Mutating a minibinder against a glyoxalase family protein

The target is a glyoxalase/bleomycin resistance/dioxygenase family protein from Actinomycetes.

Target sequence: MHRSRLHVVLIDSPPDVADAGVAFWGAVIGREPQPEPGTPFTVLAPLGAGQVLAHQRLQDGPPRIHLDVETDDTAAEVARVERLGATKLSEQEDGCVQLRDPTGLVFCVVPVQSPDFDEYANTWP

Starting binder sequence: GRAELRRLFRERKKANPQAGYFSSRAFRYVPELRRALKRLMKEEGLTINEAKREAARLFYEVMRE

A model of the two together, with the target as the first chain:
């Protein structure tokens, strides 16, 4: 038995246009972007239910949407999404796992990072 | 460990007082946060997942001060 939920939606931008992407989405949303210093992450907006819209500066690759699933048991959640058709791409030393859904969309399973995980997370047998 | 993480989070709060989110992947990019996390793990016998969950709890505790 473990818990998980979709936590973050990220708008990913290539490095040469990342600043423009942050400014554009801040203006569309009407909120000042909140960069996390020294990281590629910028918070754009709350989405409700404790979920977050953020921007990520990529090192390479095309613009995309990226999703983070937070969990209290990474091994169990990875096994669960693999049974649903995901493919593990890499396991990071920092406890995060990168996967691909059955259609090719990359997403991550990450340790709990929200203050309201217990309120919103689903419980899985 | 804990005190070190709180101090680092207070410093970051000065730069971003309205922060509503701290990514568990941020430790990849900020060496002092990563070192503090590793010390927390060693001192308290925590796994990486447990330590990151505790770090998130400390972050939000600091942000609510």
């Amino acid at each position: 038995m473990h818990r998980s939920r979709l936590h973050v939606v990220l708008i990913d931008s290539p490095p040469d246009v990342a600043d423009a992407g942050v400014a554009f989405w801040g203006a569309v949303i009407g909120r000042e972007p909140q960069p996390e210093p020294g990281t590629p992450f910028t918070v754009l907006a709350p989405l409700g239910a404790g979920q977050v819209l953020a921007h990520q500066r990529l090192q390479d690759g095309p613009p995309r949407i990226h999703l983070d699933v937070e969990t209290d048991d990474t091994a169990a959640e990875v096994a669960r999404v693999e049974r649903l058709g995901a493919t593990k791409l890499s396991e990071q030393e920092d406890g995060c796992v990168q996967l691909r859904d059955p259609t090719g969309l990359v997403f991550c399973v990450v340790p709990v990072q929200s203050p309201d995980f217990d309120e919103y997370a689903n419980t899985w047998p | 460990g804990r005190a070190e993480l709180r101090r680092l989070f207070r410093e970051r709060k000065k730069a971003n007082p309205q922060a509503g989110y701290f990514s568990s992947r941020a430790f990849r990019y900020v060496p002092e946060l990563r070192r503090a996390l590793k010390r927390l793990m060693k001192e308290e016998g925590l796994t990486i997942n447990e330590a990151k969950r505790e770090a998130a709890r400390l972050f939000y505790e600091v942000m609510r001060e």

All structures and binding effects described here are computed predictions, and nothing has been measured.

1. We try alanine 26 to leucine and arginine 53 to leucine in the binder; binding drops, per the model. Arg53, in helix 4, forms a salt bridge with target Asp118. Leucine keeps the contact with target Val112 but cannot pair with a charge, which may outweigh the new packing of Leu26 against target Glu36. The starting design remains the running best.

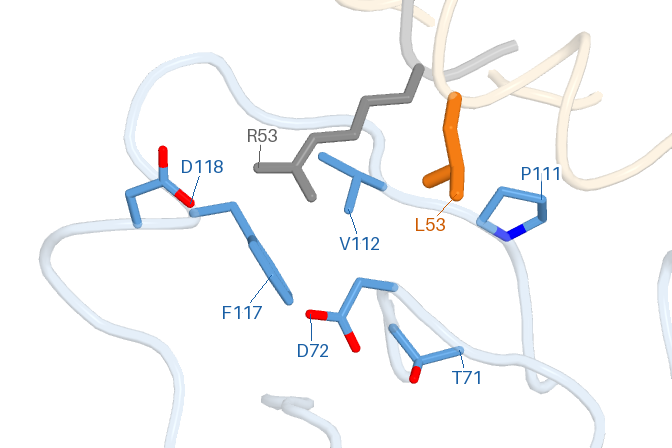
Arginine 53 to leucine near target Asp72, Val112 and Asp118, with the old side chain gray, the new one orange and target residues blue. These views use one predicted model apiece and draw its polar contacts as dashes; the discussion ignores those that don't recur across predictions.

2. Asparagine 49 to glutamine and tyrosine 60 to phenylalanine, when placed in the running best, shift predicted binding favorably. In helix 4, Gln49 stays against target Pro111 but gives up a hydrogen bond to Thr74, while Phe60 still rests on target Pro115. Binder Tyr21 newly reaches target Ala54, but the contacts do not clearly explain the gain. Both mutations are carried forward.

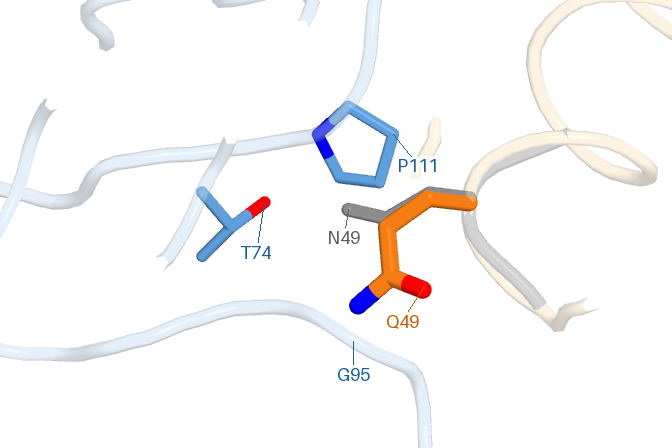
Asparagine 49 to glutamine, with target Thr74, Gly95 and Pro111.

3. The predicted effect of arginine 12 to phenylalanine and asparagine 16 to leucine is negative. Arg12 in helix 1 and Asn16 in the following loop hydrogen-bond to the target backbone at Pro37 and Pro35, respectively. Their hydrophobic replacements cover more of that target loop without bonding to it, apparently a poor exchange. Neither is kept.

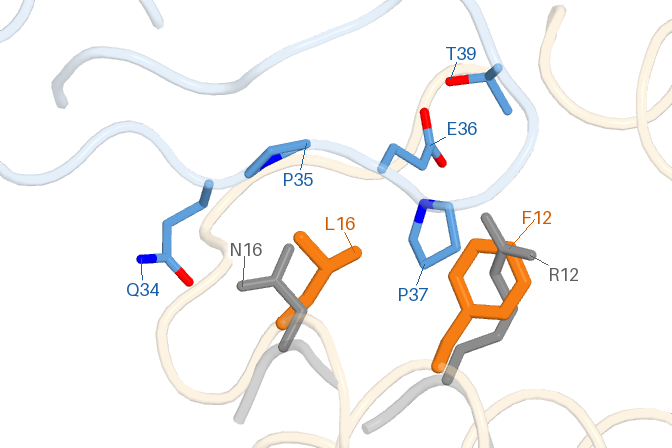
Arginine 12 to phenylalanine and asparagine 16 to leucine, with target Gln34 through Pro37.

4. Consider asparagine 16 to proline with lysine 52 to leucine, which greatly worsens modelled binding. Lys52, in helix 4, holds target Asp94 through a salt bridge and a hydrogen bond to its backbone; leucine retains only the packing against target Pro111. Pro16 makes no lasting contact with the target. Either loss could be responsible, and the mutant is dropped.

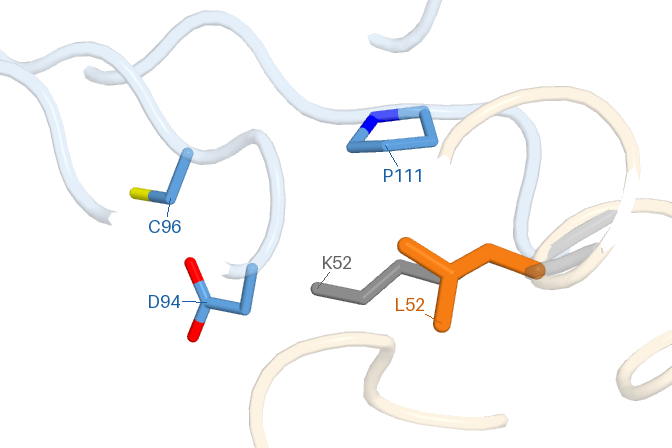
Lysine 52 to leucine, with target Asp94, Cys96 and Pro111.

5. Incorporating tyrosine 29 to serine and arginine 53 to isoleucine is expected to reduce affinity sharply. Tyr29, in helix 2, lies against target Thr39, Pro40 and Phe41, whereas the small serine reaches only Thr39. Ile53 forfeits the salt bridge to target Asp118. Lost ring packing and lost charge pairing probably both contribute, and the running best stands.

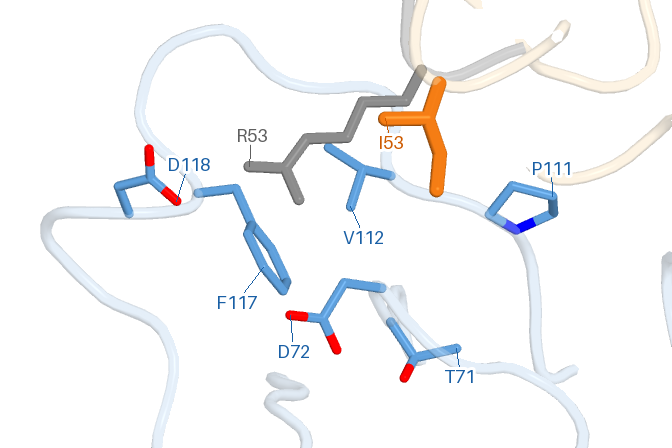
Arginine 53 to isoleucine, with target Asp72, Val112 and Asp118.

6. We try tyrosine 21 to tryptophan and serine 24 to alanine; binding rises, per the model. From a binder loop, Tyr21 contacts His7, Val8, Val43, Val52 and Ala54 on the target's strands. Tryptophan leaves His7 but adds target Leu10 and Phe41 and a hydrogen bond to Gln113, suggesting that its larger ring better fills this mostly hydrophobic patch. Ala24 loses serine's side-chain bond to target Gln113 but preserves the backbone one. Both mutations join the running best.

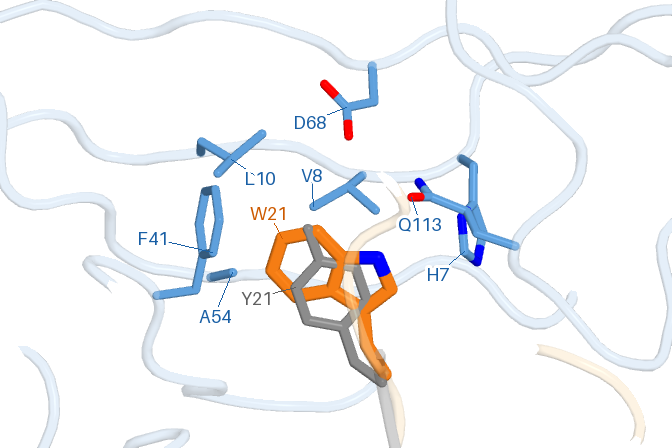
Tyrosine 21 to tryptophan, with target Val8, Leu10, Phe41, Ala54 and Gln113.

7. Tryptophan 21 to phenylalanine and glutamine 49 to phenylalanine, when placed in the running best, shift computed binding very unfavorably. Phe21 no longer reaches target Leu10 or Phe41 and has no ring NH to offer Gln113. Phe49 packs against target Thr74 but loses the hydrogen bond that glutamine now makes to its backbone. Both changes plausibly hurt, and neither is kept.

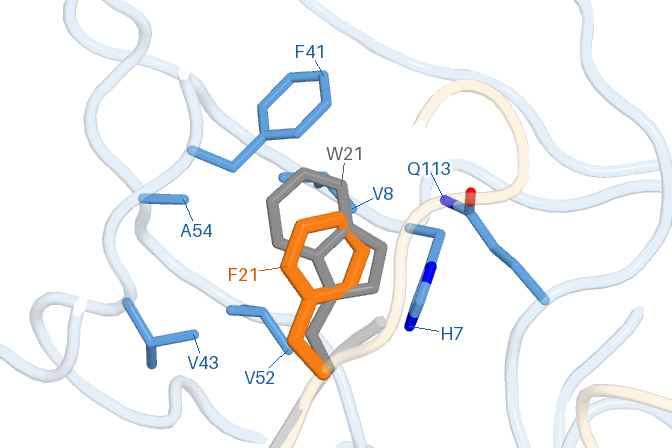
Tryptophan 21 to phenylalanine, with target Val8, Phe41, Val43 and Gln113.

8. The modelled effect of tryptophan 21 to methionine and tyrosine 29 to valine is strongly negative. Methionine covers much of the hydrophobic patch but misses target Leu10 and Gln113. Val29, like serine earlier, loses target Pro40 and Phe41. Hydrophobic character alone seems insufficient at one or both sites, so the aromatic residues stay.

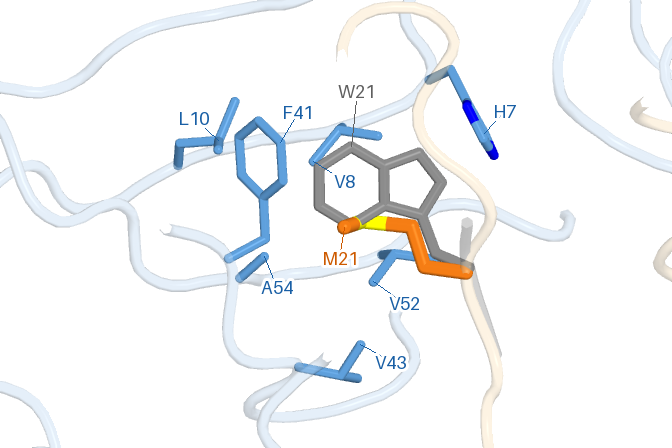
Tryptophan 21 to methionine, with target Val8, Leu10, Phe41 and Val52.

9. Consider alanine 26 to isoleucine with lysine 52 to arginine, which markedly worsens predicted binding. Arginine keeps the positive charge and the bond to the backbone of target Asp94, yet the salt bridge disappears, so geometry may matter as well as charge. In helix 2, the bulkier Ile26 loses alanine's contact with target Phe41 and only grazes the target. The mutant is discarded.

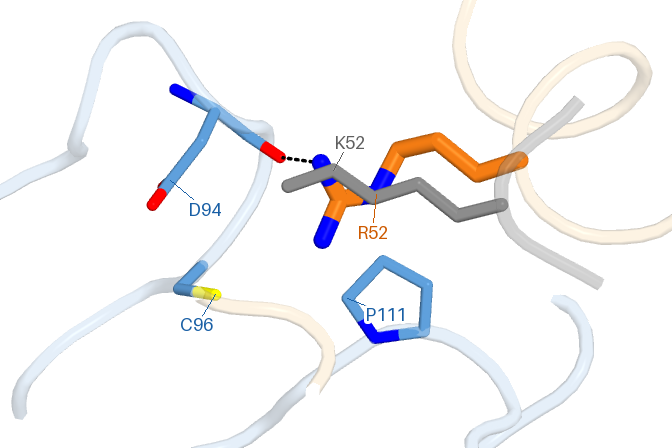
Lysine 52 to arginine, with target Asp94, Cys96 and Pro111.

10. Incorporating tryptophan 21 to tyrosine and phenylalanine 60 to tyrosine is predicted to reduce affinity. Both restore starting residues. Either ring at position 60 touches target Ser114 and Pro115, whereas Tyr21 gives up target Leu10, Phe41, Ala54 and Gln113. That makes position 21 the likelier cause, though it is not tested alone. The running best is unchanged.

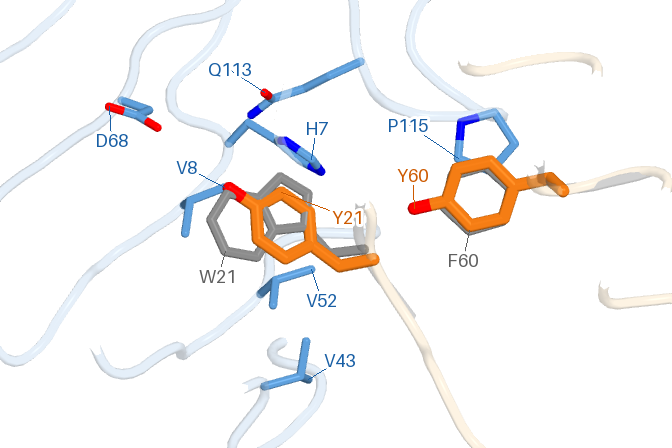
Tryptophan 21 to tyrosine and phenylalanine 60 to tyrosine, with target Val8, Val43, Gln113 and Pro115.

11. We try asparagine 16 to tyrosine and alanine 26 to methionine; binding drops steeply, per the model. Tyr16 trades the hydrogen bond to target Pro35 for packing against Pro37, and Met26 meets target Glu36 instead of Phe41. Binder Trp21 also loses target Leu10 and Gln113, suggesting that the added bulk disturbs the wider fit. Neither mutation is retained.

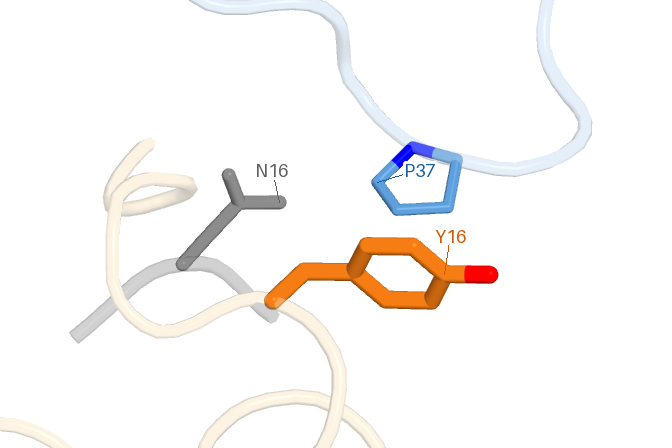
Asparagine 16 to tyrosine near target Pro37, with the old binder superimposed on the new pose.

12. Phenylalanine 22 to histidine and serine 23 to tryptophan, when placed in the running best, shift predicted binding very unfavorably. His22 touches target Phe41 where phenylalanine touched Glu36. Ser23 sits against target Phe41, but tryptophan there merely brushes Gln113. Neighboring binder Trp21 loses its hydrogen bond, so this loop may seat differently. The mutant is set aside.

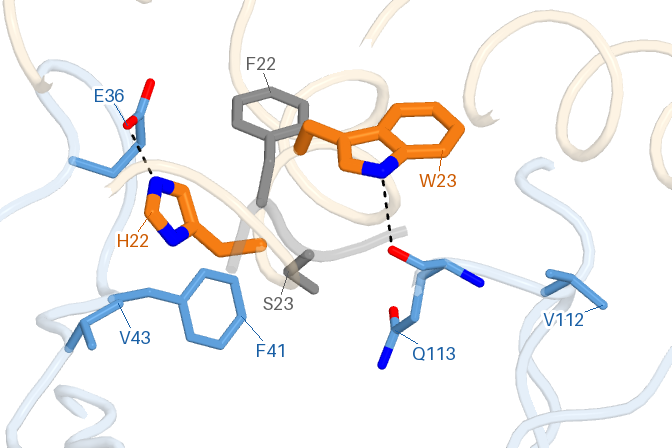
Phenylalanine 22 to histidine and serine 23 to tryptophan, with target Glu36, Phe41 and Gln113.

13. The computed effect of tryptophan 21 to phenylalanine and phenylalanine 60 to arginine is strongly negative. Phe21 again loses target Leu10, Phe41 and the hydrogen bond to Gln113, and here Ala54 too. Arg60 gains a hydrogen bond to the backbone of target Pro115, but any benefit appears too small to compensate. Neither mutation goes forward.

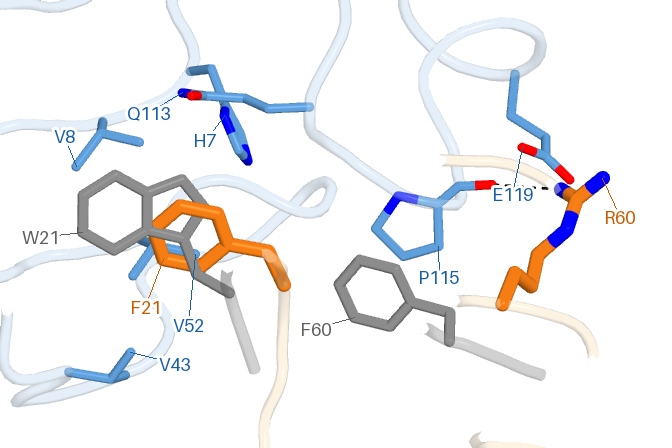
Tryptophan 21 to phenylalanine and phenylalanine 60 to arginine, with target Val8, Val43, Gln113 and Pro115.

14. Consider alanine 24 to serine with alanine 56 to asparagine, which leaves modelled binding about the same. Both positions keep their contact with target Gln113 and add hydrogen bonds to the target backbone, Ser24 at Pro111 and Asn56 at Gln113 and Ser114. These bonds may only repay the cost of stripping water from polar groups. The running best keeps both alanines.

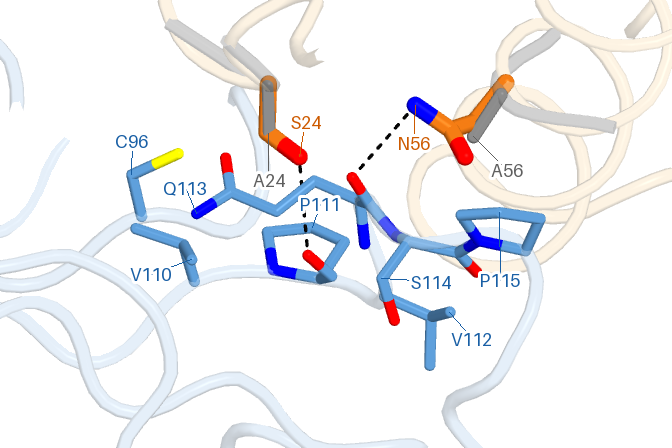
Alanine 24 to serine and alanine 56 to asparagine, with target Pro111, Gln113 and Ser114.

15. Incorporating alanine 24 to lysine and phenylalanine 60 to aspartate is expected to reduce affinity greatly. Position 24 still bonds to target Gln113, but binder Trp21 loses both that residue and target Leu10, perhaps crowded by the long lysine. Asp60 loses target Ser114 and puts a charge against Pro115 in place of a ring. Both mutations are dropped.

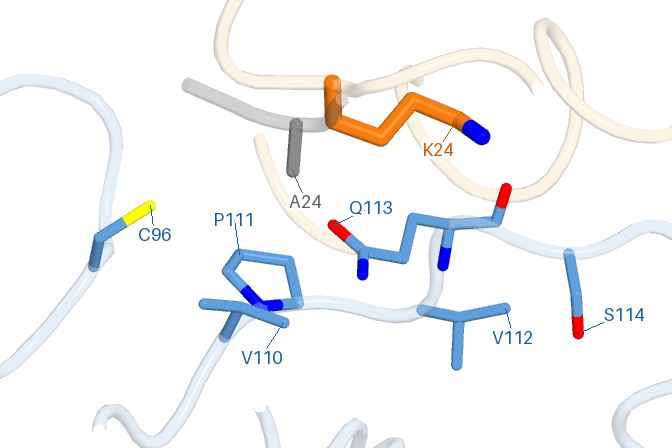
Alanine 24 to lysine, with target Val110, Pro111 and Gln113.

16. We try proline 17 to arginine and isoleucine 48 to valine; binding holds roughly steady, per the model. Loop position 17 hardly reaches target Gln34 with either side chain, and Val48 in helix 4 rests against target Asp94 as isoleucine does. Such similar contacts fit the neutral result, and the running best stays as it is.

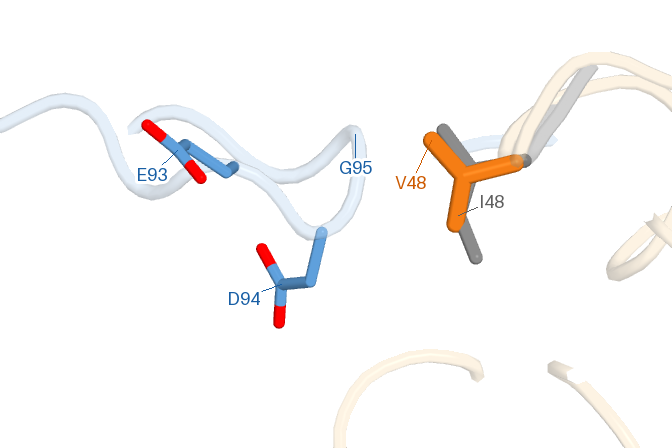
Isoleucine 48 to valine, with target Glu93, Asp94 and Gly95.

17. Arginine 12 to isoleucine and arginine 28 to leucine, when placed in the running best, shift computed binding very unfavorably. Arg12 now pairs with target Glu36 besides bonding to the Pro37 backbone, while isoleucine makes no stable contact. In helix 2, Leu28 touches target Asp94 but cannot replace arginine's salt bridge. Losing these charge pairs probably explains the decline, and both arginines stay.

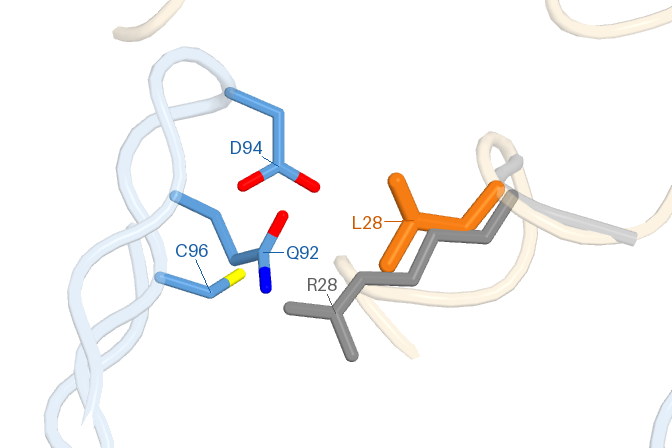
Arginine 28 to leucine, with target Gln92, Asp94 and Cys96.

18. The predicted effect of lysine 52 to tyrosine and alanine 56 to leucine is strongly negative. Tyr52 preserves the hydrogen bond to the backbone of target Asp94 but not the salt bridge. Leu56 extends alanine's contact from target Gln113 to Ser114, while binder Trp21 loses target Gln113 and Leu10, possibly through crowding. The mutant is not kept.

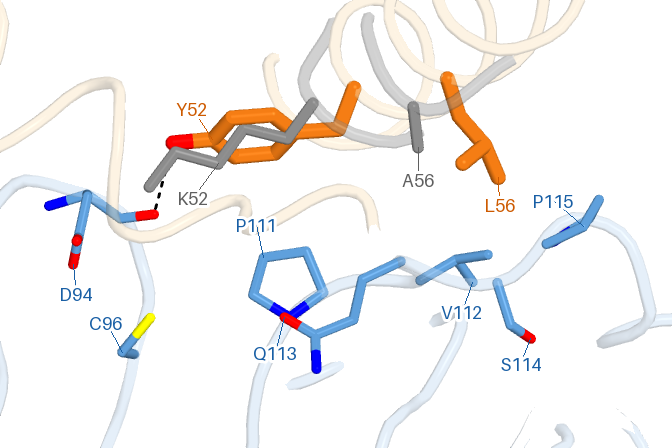
Lysine 52 to tyrosine and alanine 56 to leucine, with target Asp94, Pro111, Gln113 and Ser114.

19. Consider asparagine 16 to histidine with lysine 52 to alanine, which worsens modelled binding. Ala52 loses all of lysine's contact with target Asp94. Histidine, however, preserves the hydrogen bond to the backbone of target Pro35, which may be why the decline is milder than with Pro16 and Leu52 in mutant 4. Neither mutation is adopted.

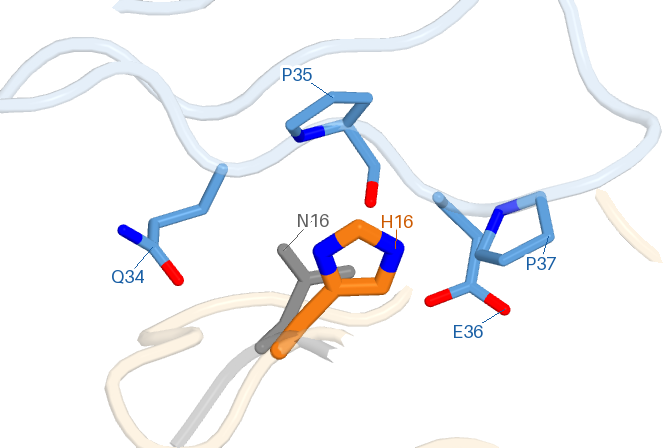
Asparagine 16 to histidine, with target Gln34, Pro35 and Pro37.

The best design overall is mutant 6, which is predicted to bind better than the start, with a confidently modelled interface. It carries tyrosine 21 to tryptophan, serine 24 to alanine, asparagine 49 to glutamine and tyrosine 60 to phenylalanine.

Final binder sequence: GRAELRRLFRERKKANPQAGWFSARAFRYVPELRRALKRLMKEEGLTIQEAKREAARLFFEVMRE

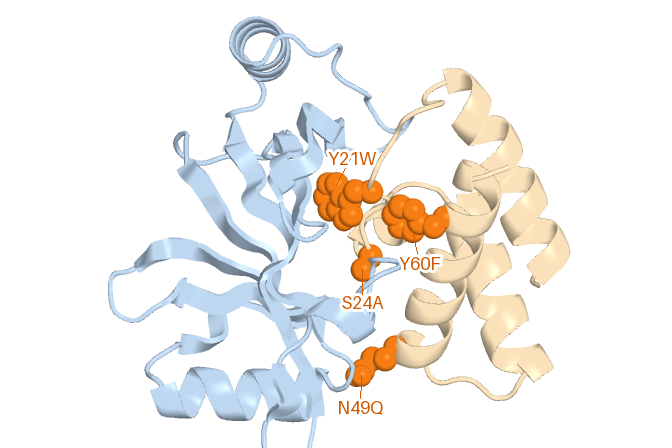
The final complex, with the target pale blue, the binder pale orange and side chains that differ from the start as orange spheres.

Because the mutations come in pairs, the preferences of single positions are inferences. The predictions favor tryptophan at binder position 21, where it spans the target's hydrophobic strands and hydrogen-bonds to Gln113. They also favor aromatic rings at position 29, against target Pro40 and Phe41, and at position 60, against target Pro115.

Around these rings, the predictions favor positive side chains facing the target's acids: binder Arg12 with target Glu36, Arg28 and Lys52 with target Asp94, and Arg53 with target Asp118. Binder Arg25 pairs with target Asp68 but is never varied. Hydrogen bonds to the target backbone appear to suit binder Asn16 and Gln49, while small side chains suit positions 23, 24, 26 and 56. The changes to avoid, by these predictions, are trading salt bridges for hydrophobic contact, shrinking the rings at positions 21 and 29, and adding bulk that pulls Trp21 away from target Leu10 and Gln113.